# Mutating a nanobody against a GST N-terminal domain-containing protein

The target was a GST N-terminal domain-containing protein, or possibly one domain of it: MLELYQAEDCPHSATVRETLTELGVSYVIHNPRRPGSDGEVLNEWAHEAMTDLGGKDAIPFLVDTDRQEQRYESDEIVDYLEEYYG

The starting nanobody, numbered sequentially rather than by an antibody scheme, was: QVQLVESGGGLVQAGGSLRLSCAASGLTRSTKAMAWFRRAPGKEREFVAAIRRITGITYYADSVKGRFTISRDHAKNTVSLQMNSLRPEDTAVYYCAATERFRSKTRSIPDAYTYWGQGTRVTVSA

The two are predicted to dock like this:
Amino acid sequence: MLELYQAEDCPHSATVRETLTELGVSYVIHNPRRPGSDGEVLNEWAHEAMTDLGGKDAIPFLVDTDRQEQRYESDEIVDYLEEYYG
Amino acid sequence: QVQLVESGGGLVQAGGSLRLSCAASGLTRSTKAMAWFRRAPGKEREFVAAIRRITGITYYADSVKGRFTISRDHAKNTVSLQMNSLRPEDTAVYYCAATERFRSKTRSIPDAYTYWGQGTRVTVSA
């Protein structure tokens, strides 16, 4: 299962969503916070899950539970998705 | 087998425009990206732009950002480079390249690319 911690108004998150669309891959969206250094936390549980699992307070963040992989940074996420789901 | 053929080079005045095309044959679904590199006389090959085949995501060298546009056609067998606001320092032989394994971090490394065209010459006069 692919899970994406993201925001709709984050351009880097949008790049990842566009990649998932072009690859035709199903995934779960989590909306932990707004983008930016002062972005509002929208969901405390999702935000804590992301920061505990990945170790950073940043979006986008991808979790692949089927492969036990995780990635921060939109460029790294796009590389990962194309490699394993492309 | 994969063959890449560039066209559209020529002589142009500074400030002008050219459109390069790369016709590709023998590409398979394993081809992940196509790119343009250039080589000025006496210099190493320099990354210009890349495009991912599946998603269409593009990447540009800082020196050409805002002036050059890489694109692909509907059949995904042709990649083009629209070059606007040309400068004398853009003078080079332009090469089309393709790779079966694309990483954004190594997009500018010529050795990451498997297939290369023969090049088309672009000369920008002052």

Every structure here was computed, and every binding outcome is a prediction drawn from those models rather than a measurement.

## R103S/K105D

The first variant changed two basic residues in the binder's CDR3. R103 rested against target D79 and formed a salt bridge with E83, while K105 paired with target E76. With both mutations made, the binder was predicted to grip more loosely than the starting design, which remained the reference.

The model could not place the variant with confidence. Removing two positive charges and adding a negative one probably suited this acidic surface poorly, though the two effects could not be separated.

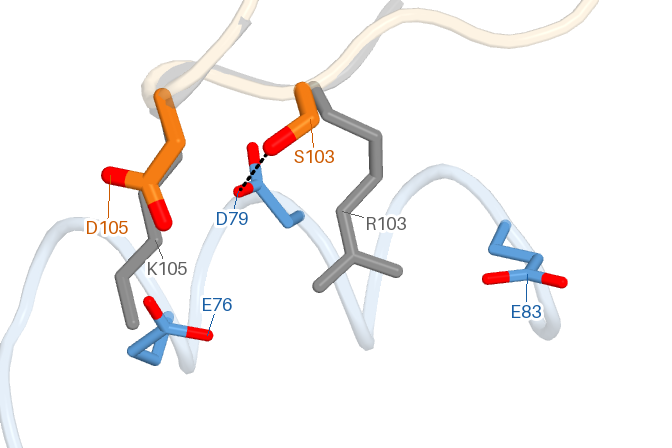
R103S/K105D near target E76, D79 and E83, with old side chains in gray, new ones in orange and target residues in blue. In every panel, a dashed line is a polar contact in that particular model; a bond that most other predictions lack is treated as absent in the text.

## S104R

Binder S104, also in CDR3, touched target D75 and hydrogen-bonded to D79 through both backbone and side chain. The bottom line on S104R was essentially unchanged predicted binding, so the reference stayed.

The binder shifted its pose, with R104 reaching target H12 and making a backbone hydrogen bond to D75. Binder R29 gained a hydrogen bond to the backbone of target E83, R103 lost its packing against target D79, and CDR2 traded some contacts. Gains and losses may have cancelled.

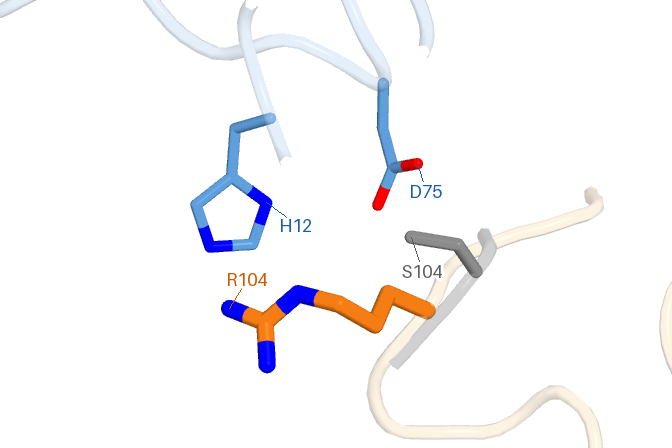
S104R near target H12 and D75, with the old binder laid onto the new pose.

## T55A

In the binder's CDR2, T55 lay against target T19 and E22 and hydrogen-bonded to E82. Trimming it to alanine made predicted binding stronger, and T55A became the reference.

A55 kept only the contact with target T19, but its neighbors gained: binder I54 now touched target E22 and E82, and binder I57 reached target T15. The smaller side chain probably let the loop settle closer to the target's helices, outweighing the lost hydrogen bond.

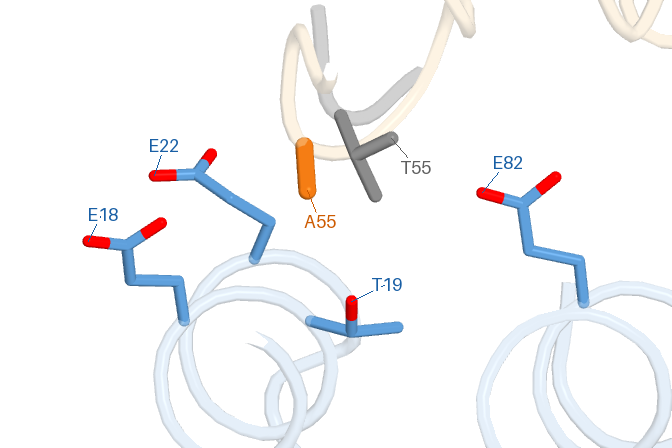
T55A beside target E18, T19, E22 and E82.

## I57Q

Binder I57, further along CDR2, sat against target T15 and V78. Compared with the reference, the glutamine variant came out far worse in the prediction and was dropped.

No reliable pose emerged. In this background, the binder may have depended on isoleucine's nonpolar contacts to hold CDR2 in place.

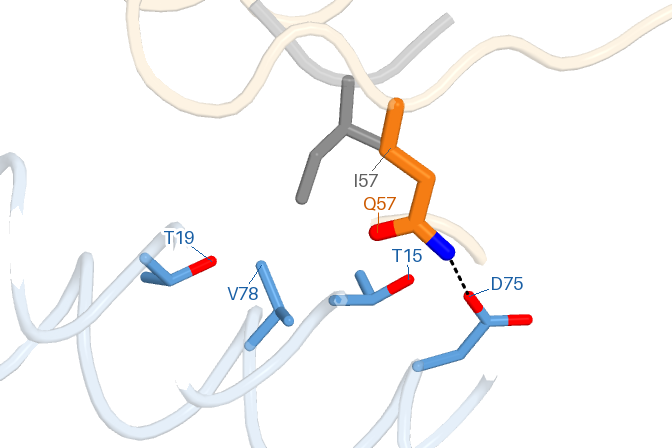
I57Q among target T15, T19, D75 and V78.

## T31Y/S104F

This variant put aromatic rings at two binder positions. T31 in CDR1 had no consistent target contact, while S104 met target D75 and D79. The variant was predicted to be a better binder than the reference, and both mutations were carried forward alongside T55A.

Y31 still made no lasting contact. F104 lay against target D75 and kept the backbone hydrogen bond to D79, giving up the side-chain one. Binder Y59 also came to rest on D75, while binder K105 lost its salt bridge to target E76. A broader packing surface at 104 is a plausible explanation, but neither mutation was tested alone.

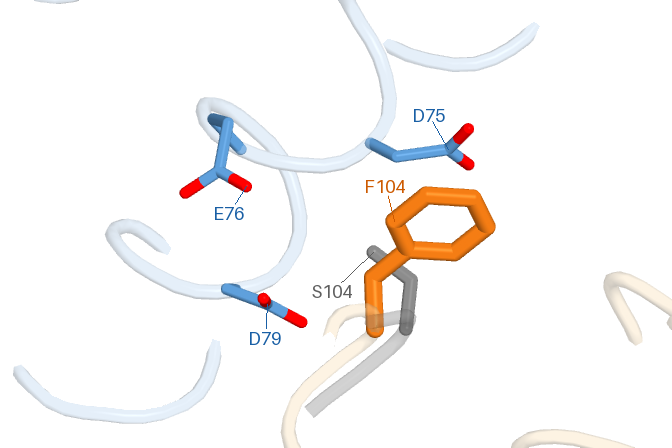
S104F beside target D75, E76 and D79.

## I57Q/F104Y

Next, glutamine at binder position 57 was paired with tyrosine at 104. In the reference, I57 touched target V78, and F104 contacted target D75 and D79. According to the structural model, the pair increased binding, and the reference became T31Y/T55A/I57Q/S104Y relative to the start.

Q57 nestled against target T15 and hydrogen-bonded to its backbone and to T19. Y104 kept the contacts phenylalanine had made. The glutamine that had fared so badly earlier was now accommodated, perhaps because the aromatic residues added since then steadied the pose. This comparison alone could not assign the gain to either mutation.

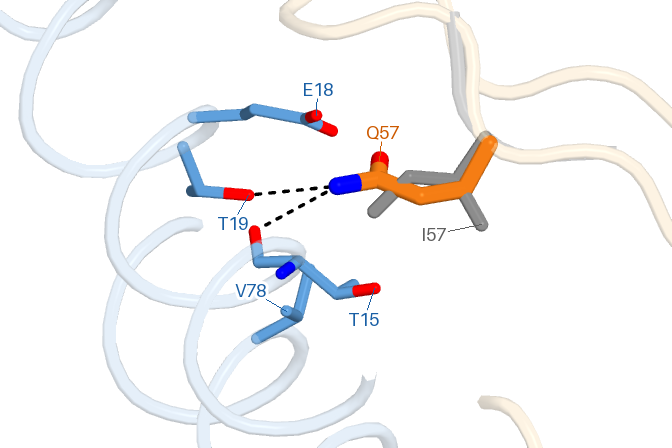
I57Q near target T15, E18, T19 and V78.

## R52T

Binder R52 in CDR2 lay across target V78 and formed salt bridges with D79 and E82. Once it was changed to threonine, the binder was expected to hold the target far more loosely, and the reference was kept.

The model found no dependable placement. Threonine is short and neutral, so it probably could neither reach the two carboxylates nor balance their charge.

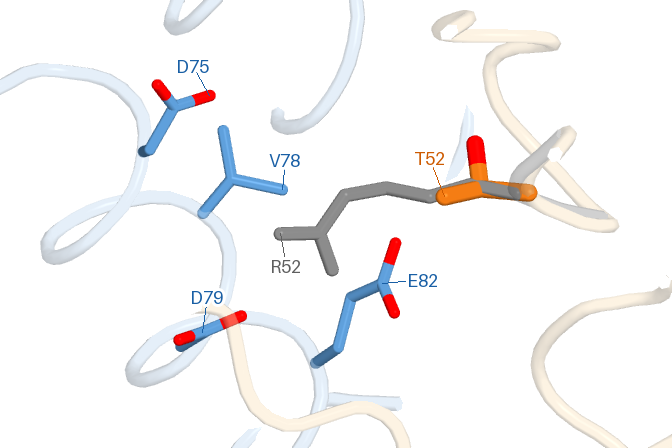
R52T laid onto the earlier design's pose, with target D75, V78, D79 and E82.

## F102M/Y104R

Both of these mutations removed rings from the binder's CDR3. F102 only grazed target D79, whereas Y104 pressed on target D75 and made a backbone hydrogen bond to D79. The verdict was much poorer predicted binding, and neither mutation was retained.

The pose was uncertain, leaving no new contacts to interpret. Extra positive charge was evidently not enough, even on an acidic surface. Arginine at 104 had been tolerated in place of serine, but here it displaced a tyrosine, and the change at 102 could also have been responsible.

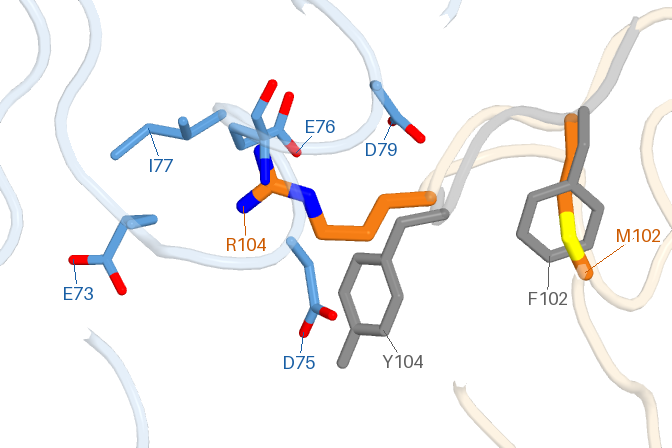
F102M/Y104R laid onto the earlier design's pose, with target E73, D75, E76, I77 and D79.

## F102L

Here binder F102, with its marginal contact to target D79, was changed alone to leucine. F102L made modeled binding much weaker, so phenylalanine stayed.

L102 still just brushed D79, and the losses appeared elsewhere. Binder Q57 lost its hydrogen bonds to target T15 and T19, and binder R103 stopped packing against D79. Direct contact at 102 did not explain the drop; the ring may instead have supported the shape of the binding loops.

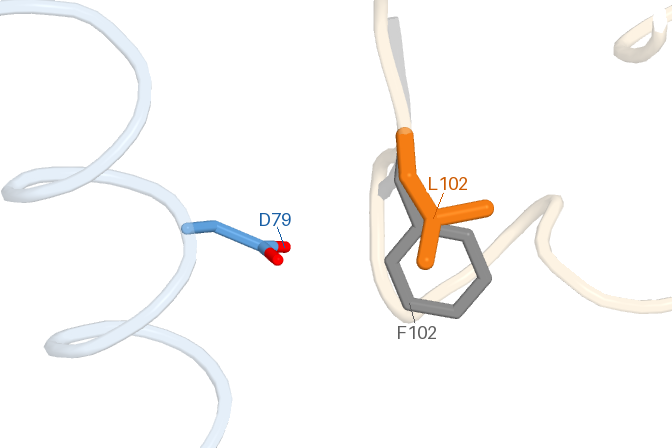
F102L beside target D79.

## F102N

The next variant put a small, polar asparagine in place of binder F102, at the fringe of target D79. Set against the reference, it was predicted to bind far worse and was discarded.

This time no convincing complex formed in the model. That fitted a structural role for the ring, since asparagine offers even less hydrophobic bulk than leucine.

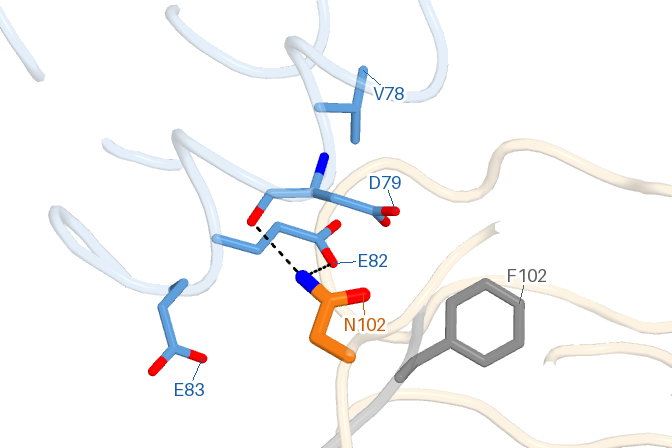
F102N near target V78, D79, E82 and E83.

## A55G/Y104E

Binder A55 now sat against target E18 and T19, and binder Y104 met target D75 and D79. With glycine and glutamate in their places, the variant was a much worse predicted binder than the reference, which stood.

Its binding mode was unresolved. Glutamate would have brought a negative charge close to two aspartates, while glycine removed a packing methyl group and could have loosened CDR2. Either or both may have mattered.

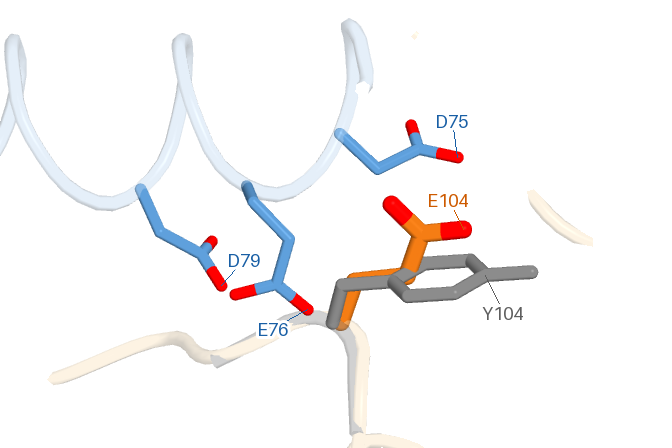
Y104E laid onto the earlier design's pose, with target D75, E76 and D79.

## R52M

Methionine offered a long but uncharged replacement for binder R52, which touched target V78 and bridged to D79 and E82. According to the model, R52M sharply decreased binding, and arginine was retained.

No trustworthy pose was found. Taken with R52T, this suggested that length and nonpolar packing were insufficient, and that the position needed arginine's charged, hydrogen-bonding tip.

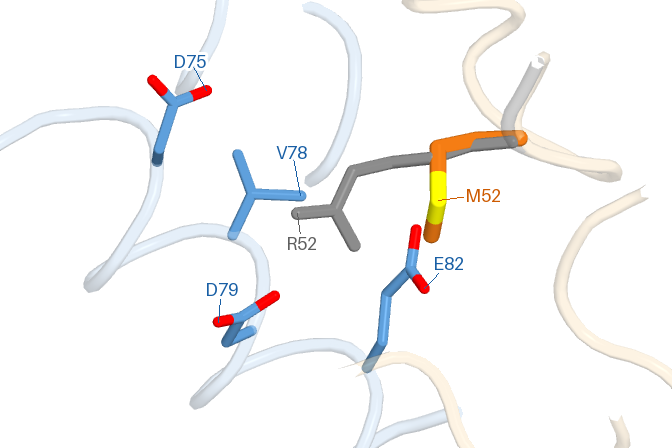
R52M laid onto the earlier design's pose, with target D75, V78, D79 and E82.

## A55K/Q57Y

This pair enlarged two residues in the binder's CDR2: A55, against target E18 and T19, and Q57, hydrogen-bonded to target T15 and T19. Once both were changed, the predicted grip was far looser, and the reference was unchanged.

The variant could not be positioned reliably. Lysine might seem a natural partner for the nearby target glutamates, but two bulky substitutions probably crowded a loop lying close to the helix.

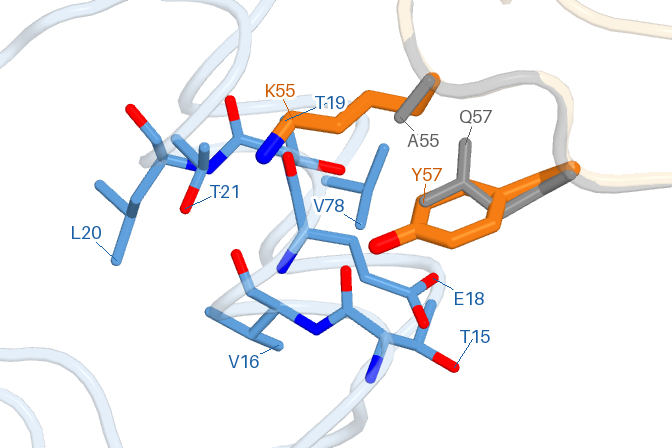
A55K/Q57Y laid onto the earlier design's pose, with target residues including T15, E18, T19 and V78.

## Y59F/F102N

Binder Y59 in CDR2 leaned on target D75 and hydrogen-bonded to it. This variant removed its hydroxyl and also replaced binder F102, which skimmed target D79, with asparagine. The upshot was much poorer computed binding, and the pair was set aside.

The model offered no clear pose. Because F102N had caused a large drop by itself, the result said little about the value of the Y59 hydroxyl.

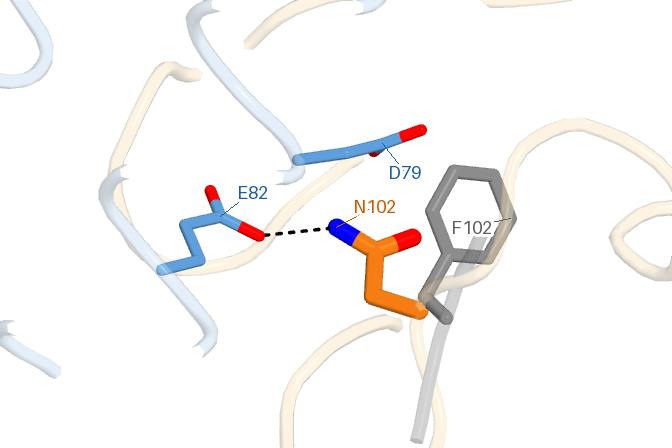
F102N beside target D79 and E82.

## A55T/Y104S

These mutations restored two of the binder's starting residues, replacing A55 next to target E18 and T19, and Y104 next to target D75 and D79. Together they made predicted binding far weaker, so neither was kept.

The complex was too uncertain to read contacts from. The variant resembled the earlier lone I57Q in combining Q57 with S104, consistent with glutamine needing an aromatic residue at 104. The larger threonine at 55 could also have contributed.

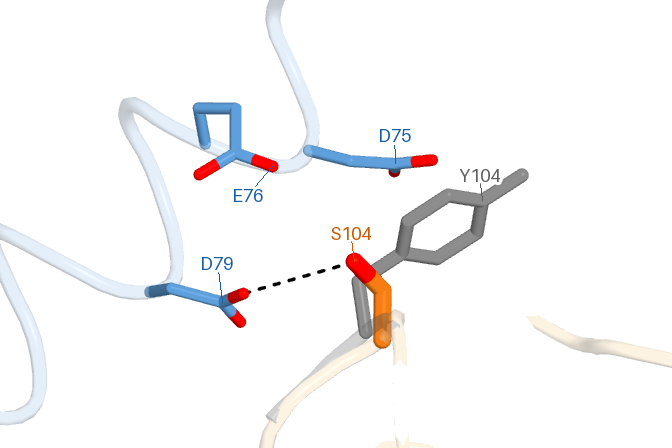
Y104S near target D75, E76 and D79.

## Q57I

Binder Q57, with its hydrogen bonds to target T19 and the backbone of T15, was returned to isoleucine. Against the reference, predicted binding came out about equal, and Q57 stayed.

I57 rested on target T15 and V78, apparently trading polar contacts for nonpolar ones of similar worth. This variant also differed from the earlier T31Y/S104F reference only by F104Y. That pointed to tyrosine as the likelier source of the gain from I57Q/F104Y, although its contacts did not show why.

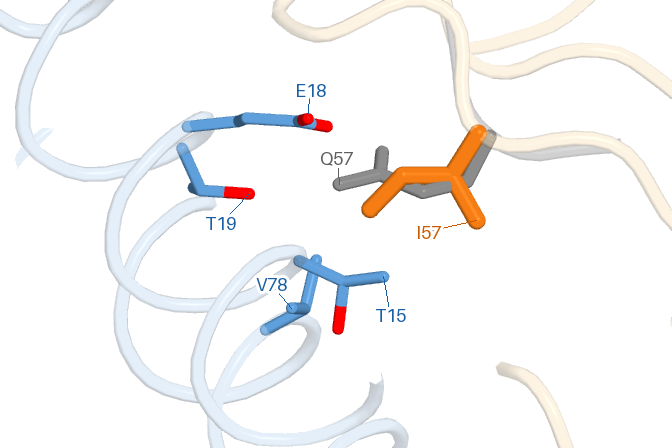
Q57I among target T15, E18, T19 and V78.

## Q57N/Y59H

In CDR2, binder Q57 bonded to target T15 and T19, and binder Y59 to target D75. With asparagine and histidine in those places, the variant was predicted to be a far worse binder than the reference and was not adopted.

No well-defined pose resulted. Both replacements can form hydrogen bonds, but both are shorter and may have failed to reach their partners. Their separate effects remained unknown.

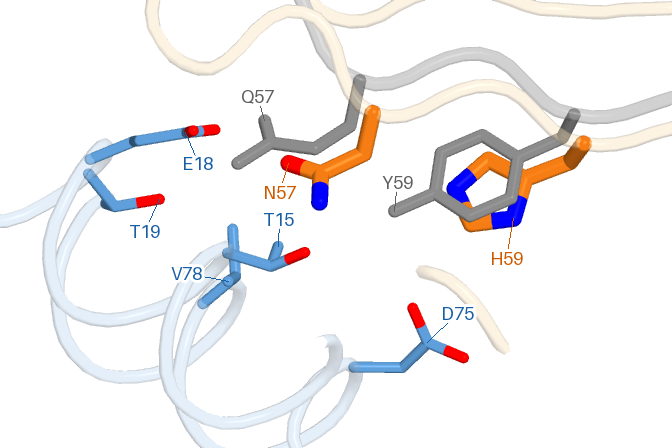
Q57N/Y59H near target T15, E18, T19, D75 and V78.

## T31Y/T55A/I57Q/S104Y and what the target wants

The best design overall carried T31Y/T55A/I57Q/S104Y. It was predicted to bind far better than the start, with a confidently modeled interface.

Its sequence was: QVQLVESGGGLVQAGGSLRLSCAASGLTRSYKAMAWFRRAPGKEREFVAAIRRIAGQTYYADSVKGRFTISRDHAKNTVSLQMNSLRPEDTAVYYCAATERFRYKTRSIPDAYTYWGQGTRVTVSA

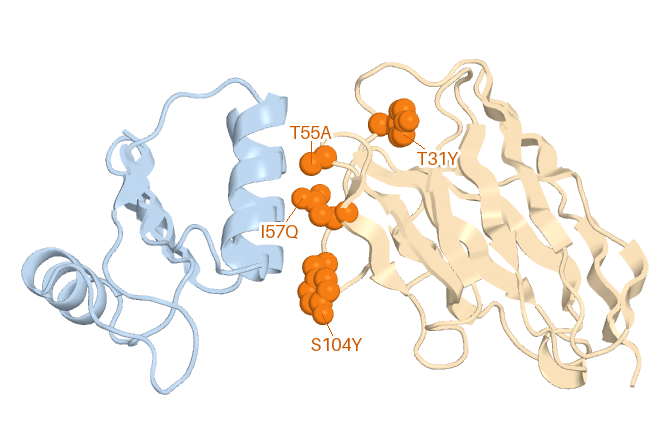
The final complex, with the target in pale blue, the binder in pale orange and side chains that differ from the start as orange spheres.

The predictions favored a binder that met this acidic, largely helical surface with well-placed arginines. Binder R52 bridged target D79 and E82, and neither neutral replacement was tolerated. Binder R101 and R103 paired with target E83, whereas the salt bridge from K105 appeared dispensable.

Around those charges, the models favored a close fit. In the binder's CDR2, that meant I54 against target L23 and E82, a small alanine at 55 against target E18 and T19, and either glutamine or isoleucine at 57 near target T15, with glutamine succeeding only in the later background. The favored design set tyrosines 59 and 104 against target D75 and kept phenylalanine at binder position 102, probably as internal support. Binder Y31 came along without a demonstrated role.

The changes to avoid, on these predictions, were removing the charge at binder position 52 and replacing the ring at 102, however little it seemed to touch. Paired mutations also argued, less directly, against acidic residues at 104 or 105, added bulk at 55 and 57, and shorter side chains at 57 and 59.